A phenylalanine on one strand of the target, a VRR-NUC domain-containing protein, lies at the heart of this site, with leucine and methionine side chains from the binder gathered around it. The binder is a 66-residue minibinder that meets the target with three helices.

Target sequence: MRESVIEKKVTEYAKEQGWLSYKWSSPNSRGVPDRLYFKRCLVVVVEFKATNKKPSKLQKEIHKKLNEQGFLVHVIDSIETGKQLFTR

Starting binder: ELTREEKLRQMLKMARENPKAAKEEIREELKEMGLSPEEVEANVDKVYEGNIRMMEEMLLQILASG

Here is the predicted structure of the unmutated complex.
């Protein structure tokens, strides 16, 4: 399944569950995760991939730096696992 | 109904004004992710600060685009 389809379906579900969602776009930021989700005091950071695809080396390095700064990055390559992330 | 931007500002305000409640919510999220009690406590403060910073960054991004 294509990344864009997974992202769309998961984001639609997250909004139904009360999450605010924004595409992450920051000047001069390459390899940043695709979307941010906000509910109450929680921030969820997601990198979407096509089915069975893994983050690139650059993306993995960026995710590591983000984790060190307290941002919990999730890699999602299926609609089911993505929906489970927002079932709260 | 509040706009998305107004909701995000309210979330940030609530998190800053109620850090103990915000951290308790983060502890529950970390437990759901499978972290041990020791791992939860080792990370909760860092994640709280990260969540604050991310909400601030998103609000700046909205202002820059609008």
């Amino acid at each position: 399944m294509r990344e864009s389809v997974i992202e769309k379906k998961v984001t639609e579900y997250a909004k139904e569950q009360g999450w605010l969602s924004y595409k992450w776009s920051s000047p001069n930021s390459r390899g940043v995760p695709d979307r941010l989700y906000f509910k109450r005091c929680l921030v969820v950071v997601v990198e979407f991939k096509a089915t069975n695809k893994k983050p690139s080396k650059l993306q993995k390095e960026i995710h590591k730096k983000l984790n060190e700064q307290g941002f919990l990055v999730h890699v999602i390559d299926s609609i089911e696992t993505g929906k489970q992330l927002f079932t709260r | 109904e509040l706009t998305r931007e107004e909701k995000l500002r309210q979330m940030l305000k609530m998190a800053r004004e109620n850090p103990k409640a915000a951290k308790e919510e983060i502890r529950e999220e970390l437990k759901e992710m499978g972290l041990s009690p020791e791992e939860v406590e080792a990370n909760v403060d860092k994640v709280y600060e990260g969540n604050i910073r991310m909400m601030e960054e998103m609000l700046l991004q909205i202002l820059a685009s609008g």

That phenylalanine is F38, part of a hydrophobic target surface that includes L20, Y22, L36 and V43, with R40 and R88 offering charge nearby. All structures and outcomes here come from computational predictions of the interface, and none is measured. Each mutant is built on and compared with the template, the best design so far.

## Mutant 1: position 29

E to Y at position 29, in helix 2, gives a predicted gain. The glutamate forms a salt bridge with target R88. The tyrosine lies against target L42, V44 and R88 and hydrogen bonds to the backbone of L85, which probably outweighs the lost ion pair. This mutant becomes the template.

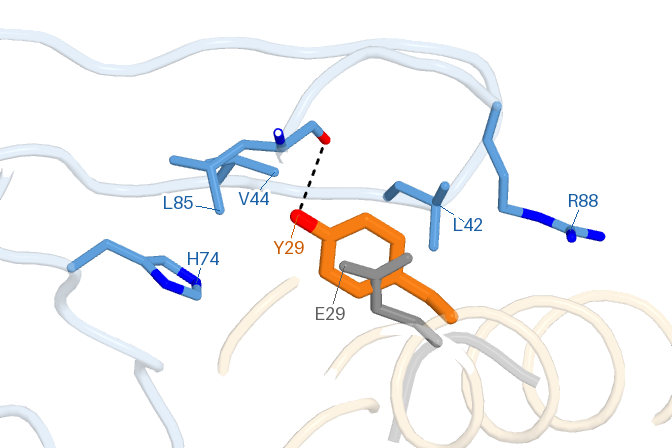
E to Y at position 29, with the old side chain gray, the new one orange, and target L42, V44, H74, L85 and R88 blue. These views use one predicted model apiece and draw its polar contacts as dashes; the text counts only contacts that most of the models share.

## Mutant 2: positions 4, 53 and 61

R to P at position 4, R to Q at position 53 and Q to Y at position 61 together bring a predicted gain. The old residues hydrogen bond to target S21, Q69 and S25, respectively. Now the proline rests on target L20, the glutamine grazes F71 and the tyrosine leans on S25. Those bonds seem dispensable, though no single edit can take the credit. All three enter the template.

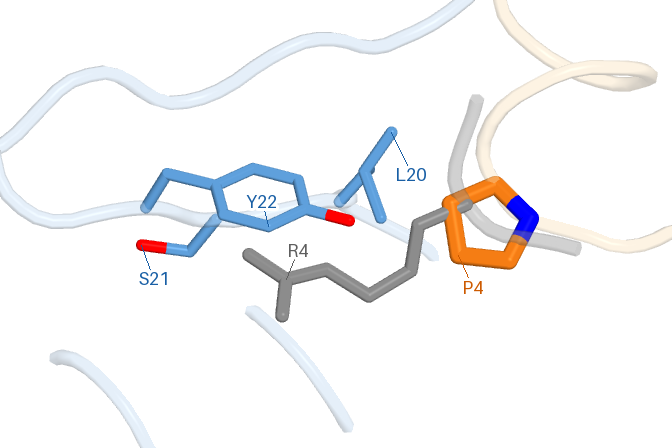
R to P at position 4, beside target L20, S21 and Y22.

## Mutant 3: position 47

V to T at position 47, in helix 3, leaves the prediction essentially unchanged. Threonine gives up valine's contact with target L72 but hydrogen bonds to the backbone of G70. It looks like an even trade, and the template keeps valine.

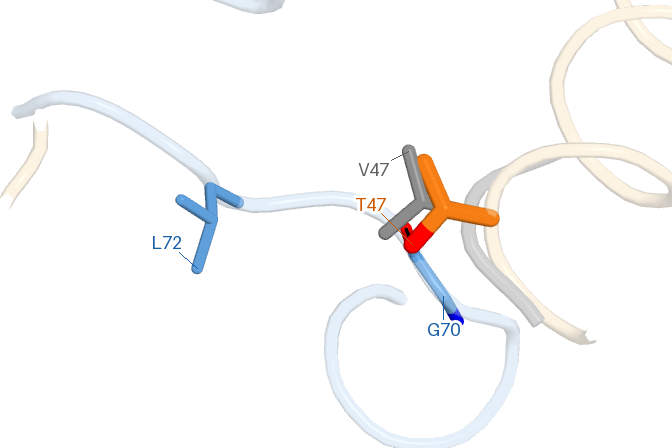
V to T at position 47, with target G70 and L72.

## Mutant 4: positions 8, 54 and 58

L to Y at position 8, M to W at position 54 and M to I at position 58 produce a large predicted loss. The tyrosine keeps leucine's partners. The tryptophan reaches target V45 but loses W24 and F38, while the isoleucine adds W24 and L36. Flexible methionines may fit this patch better than stiffer shapes, but the edits cannot be separated.

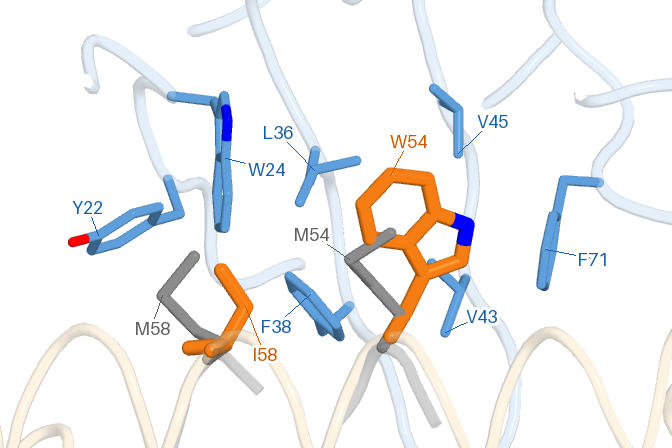
M to W at position 54 and M to I at position 58, among target Y22, W24, L36, F38 and V45.

## Mutant 5: positions 4, 11 and 47

Combining P to F at position 4, M to Q at position 11 and V to F at position 47 leads to a large predicted loss. Each new side chain touches more of the target, with the phenylalanines reaching F38 and F71, respectively. However, binder E25 and Y29 lose their hydrogen bonds to the target backbone. The added bulk may unseat the binder, and a polar amide may suit target F38 poorly.

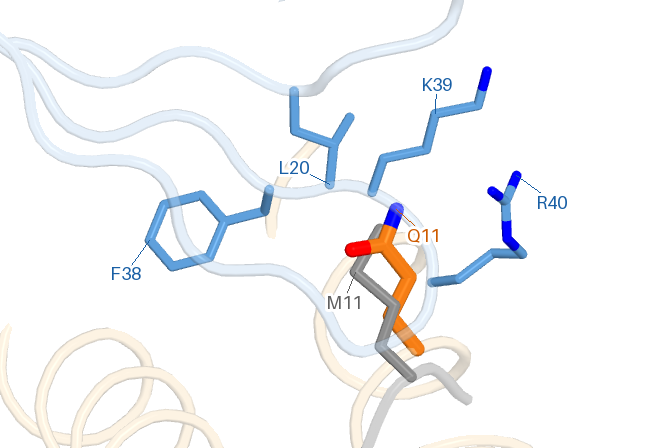
M to Q at position 11, near target L20, F38, K39 and R40.

## Mutant 6: position 58

M to V at position 58, in helix 3, is a predicted loss. Both residues contact target Y22 and F38, so the difference is probably one of fit. Short, branched valine may cover those rings less well, and it is a poorer helix former.

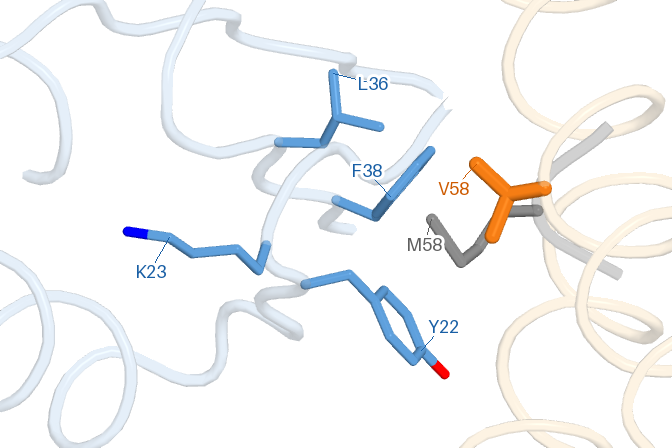
M to V at position 58, with target Y22, K23, L36 and F38.

## Mutant 7: positions 25, 61 and 62

With E to D at position 25, Y to D at position 61 and I to L at position 62, the result is a predicted loss. Binder D25 forms salt bridges with target R40 and R88, but lacks glutamate's packing against R40 and L42 and its bond to the C41 backbone. Binder D61 only brushes target S25, while the leucine still meets Y22. The extra ion pair apparently cannot make up for the rest.

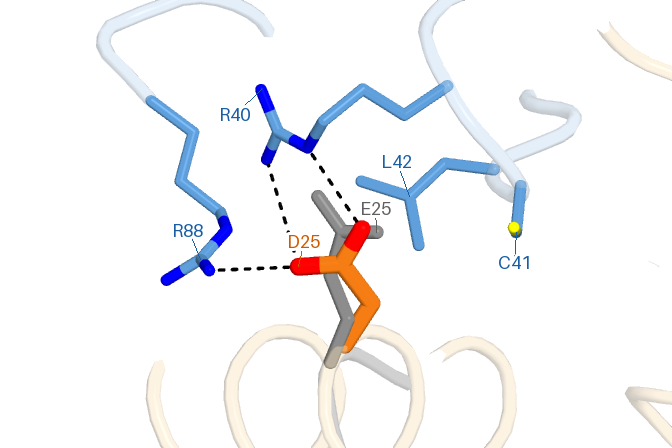
E to D at position 25, amid target R40, C41, L42 and R88.

## Mutant 8: positions 53, 55 and 61

Q to W at position 53, M to W at position 55 and Y to L at position 61, all in helix 3, cause a large predicted loss. Binder W53 finds no steady partner, and binder L61 scarcely reaches target S25. The tryptophan at 55 keeps target F38 and adds C41 and V43, possibly crowding the center of the interface.

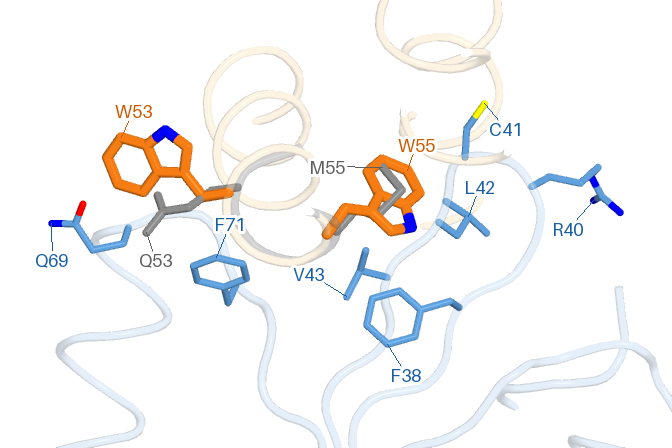
M to W at position 55 and Q to W at position 53, with target F38, C41, V43, Q69 and F71.

## Mutant 9: positions 29, 32 and 46

Y to N at position 29, E to R at position 32 and K to G at position 46 add up to a large predicted loss. The asparagine hydrogen bonds to target R88 but loses V44 and the L85 backbone. The arginine replaces a salt bridge to R88 with a like charge, and the glycine drops the contact with target G70 and may loosen helix 3. Any of these could contribute.

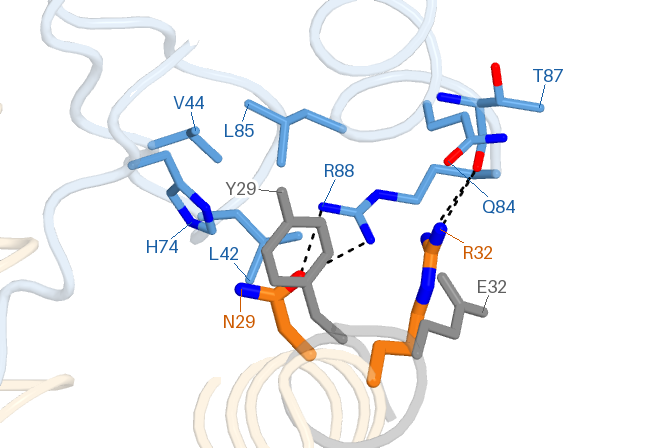
Y to N at position 29 and E to R at position 32, near target L42, V44, L85, T87 and R88.

## Mutant 10: position 62

I to Y at position 62, late in helix 3, comes out as a predicted loss. The ring meets target Y22, as isoleucine does, and finds nothing new. Farther away, binder L8 leaves target L20 and binder E25 loses its bond to target C41, hinting at a shift in how the binder sits.

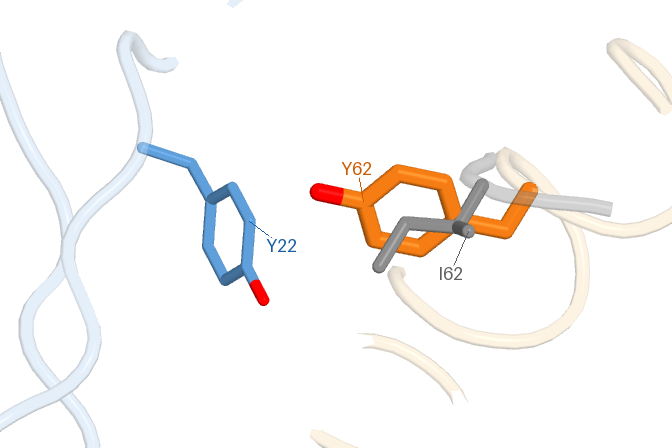
I to Y at position 62, beside target Y22.

## Mutant 11: position 26

I to V at position 26, in helix 2, yields a predicted loss. Isoleucine only skims target C41 and L42, and valine skims L42 alone, so direct contacts explain little. The missing methyl may help support nearby binder Y29, which trades target L85 and R88 for H74.

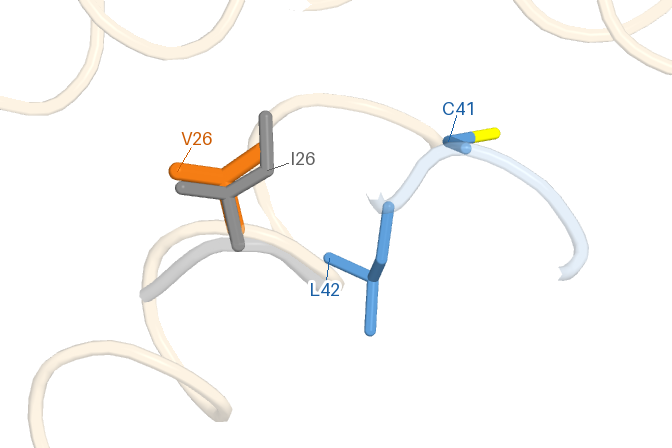
I to V at position 26, with target C41 and L42.

## Mutant 12: position 15

A to R at position 15, in helix 1, carries a large predicted loss. Alanine hardly reaches target C41, whereas arginine presses against it and hydrogen bonds to its backbone. Meanwhile, binder Y29 loses its bond to target L85, and binder E32 its packing against target R88. A long side chain here may disturb helix 2, though the contacts do not explain the size of the loss.

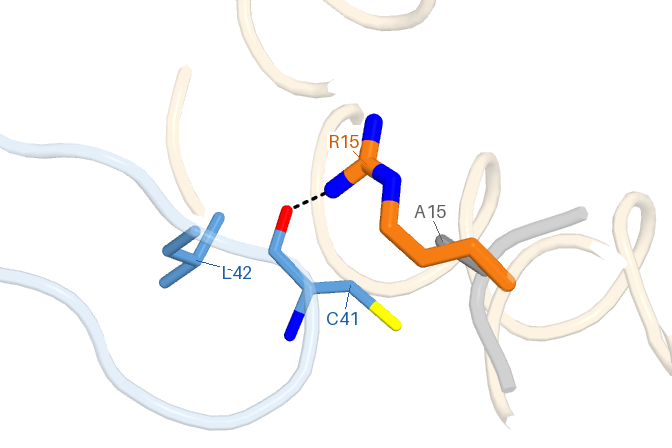
A to R at position 15, next to target C41 and L42.

## Mutant 13: position 11

M to G at position 11, in helix 1, delivers a predicted gain. Methionine lies against target F38 and R40, while glycine makes only faint contact. Binder M14 now takes over at target R40, and binder E25 and M33 settle against target C41 and L85, respectively, although E25 loses its backbone bond. Removing the side chain plausibly lets its neighbors fit more closely. The glycine joins the template.

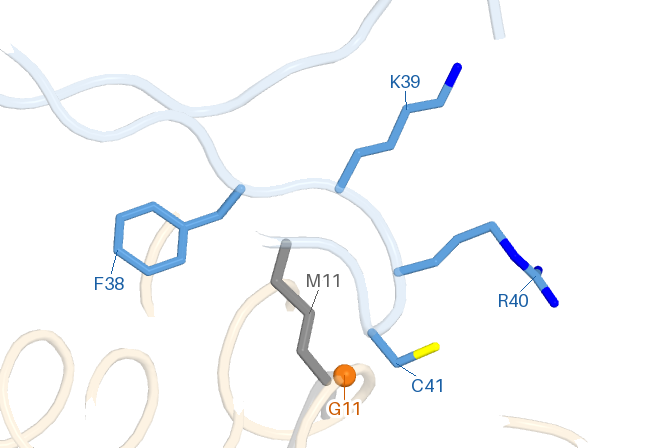
M to G at position 11, facing target F38, K39, R40 and C41.

## Mutant 14: position 51

For N to H at position 51, in helix 3, a loss is predicted. Histidine keeps asparagine's hydrogen bond to the target C41 backbone, adds one to V43 and touches L42. The ring may be harder to accommodate against this strand, but the contacts show no clear cause.

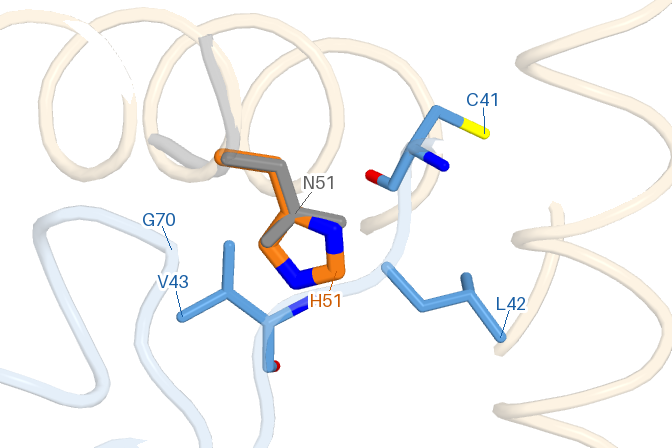
N to H at position 51, with target C41, L42, V43 and G70.

## Mutant 15: positions 33, 50 and 51

M to N at position 33, G to A at position 50 and N to H at position 51 are together predicted to be neutral. The asparagine swaps target L85 for L72, the alanine nestles against G70 and F71, and the histidine again bonds to C41 and V43. Since histidine alone is a loss, one or both of its companions apparently compensate. The template stays as it is.

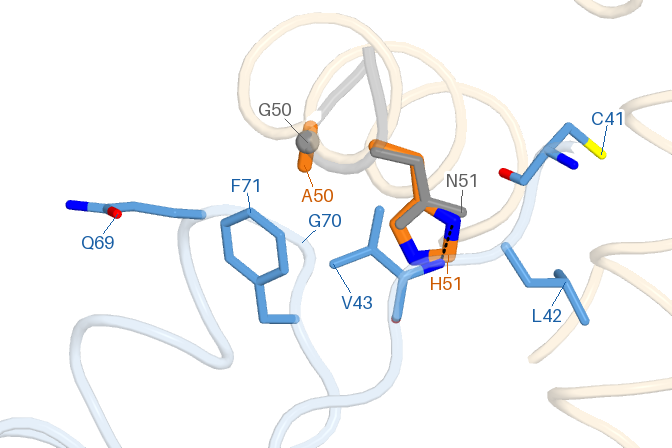
N to H at position 51 and G to A at position 50, near target C41, V43, G70 and F71.

## Mutant 16: position 53

Q to R at position 53 makes no appreciable predicted difference. Glutamine is nearly out of reach of target F71, while the restored arginine hydrogen bonds to the Q69 backbone. That bond probably competes with water and is worth little, and glutamine remains.

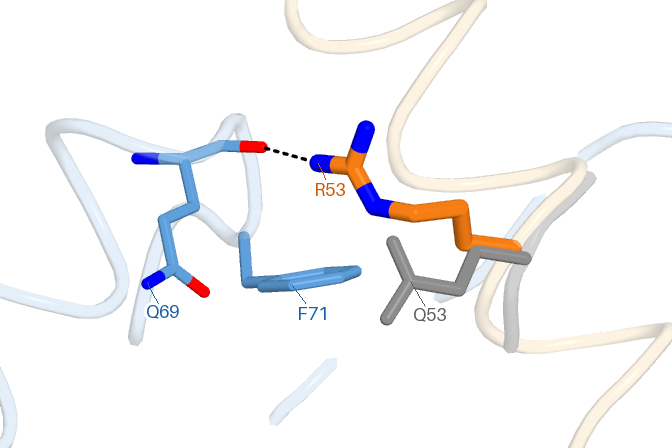
Q to R at position 53, beside target Q69 and F71.

## Mutant 17: positions 14, 51 and 58

M to F at position 14, N to H at position 51 and M to V at position 58 result in a large predicted loss. The phenylalanine keeps target R40 and adds C41, the histidine repeats its backbone bonds, and the valine stays on Y22 and F38. The latter two edits are each unfavorable alone, so their costs may accumulate. The phenylalanine's share is unknown.

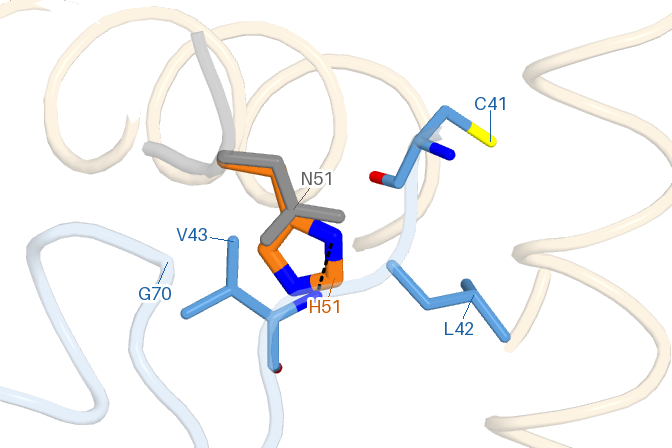
N to H at position 51, alongside target C41, L42, V43 and G70.

## Mutant 18: positions 7, 25 and 33

K to Y at position 7, E to T at position 25 and M to L at position 33 give a predicted loss. The tyrosine gains a bond to the target G18 backbone and contacts with L20 and K39. The threonine, however, forfeits the salt bridge to target R40, and the leucine loses L85. Shortening these helix 2 side chains may cost more than the tyrosine adds.

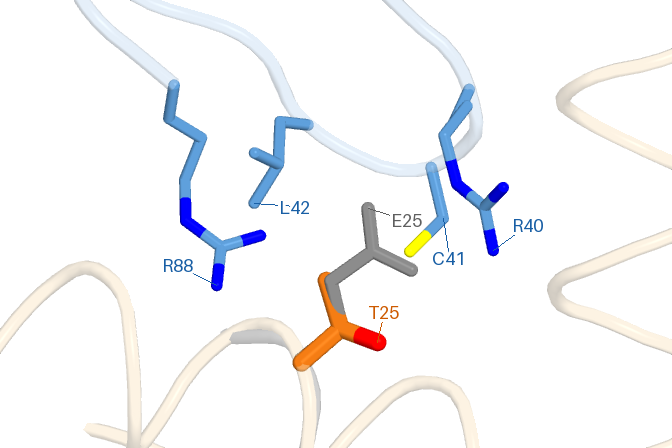
E to T at position 25, with target R40, C41, L42 and R88.

## What the target wants

The best design is mutant 13, a large predicted gain over the start, with a confidently modelled interface. It carries P4, G11, Y29, Q53 and Y61.

Final binder: ELTPEEKLRQGLKMARENPKAAKEEIREYLKEMGLSPEEVEANVDKVYEGNIQMMEEMLLYILASG

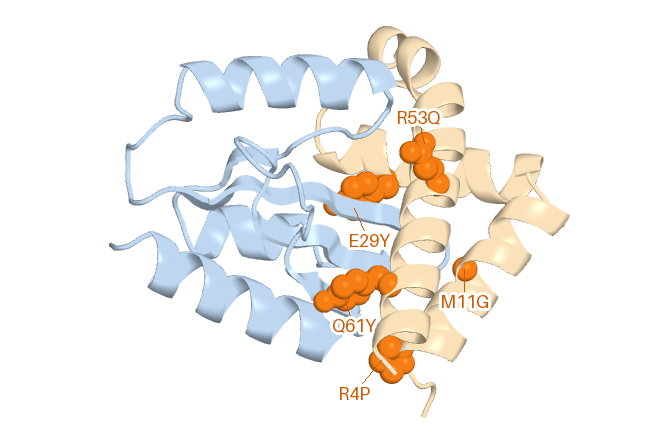
The final complex, with the target pale blue, the binder pale orange and the side chains that differ from the start as orange spheres.

The predictions favor a hydrophobic center in which binder L8, M54, M55 and M58 surround target F38, with binder I62 against target Y22. Methionine is preferred to valine at 58, and asparagine to histidine at 51, where it bonds to the target C41 backbone. On helix 2, they favor tyrosine at 29 over target L42 and V44, and isoleucine at 26. Glutamates at 25 and 32 complement target R40 and R88, though that evidence comes from combined edits. Near target R40 and C41, helix 1 does best with small residues, glycine at 11 and alanine at 15.

The predictions argue against arginine at 15 and tyrosine at 62 and, less directly, against tryptophan at 54 or 55 and positive charge facing target R88. Larger side chains often add contacts here while the design fares worse, so what the predictions favor appears to be a side chain that fits without displacing its neighbors.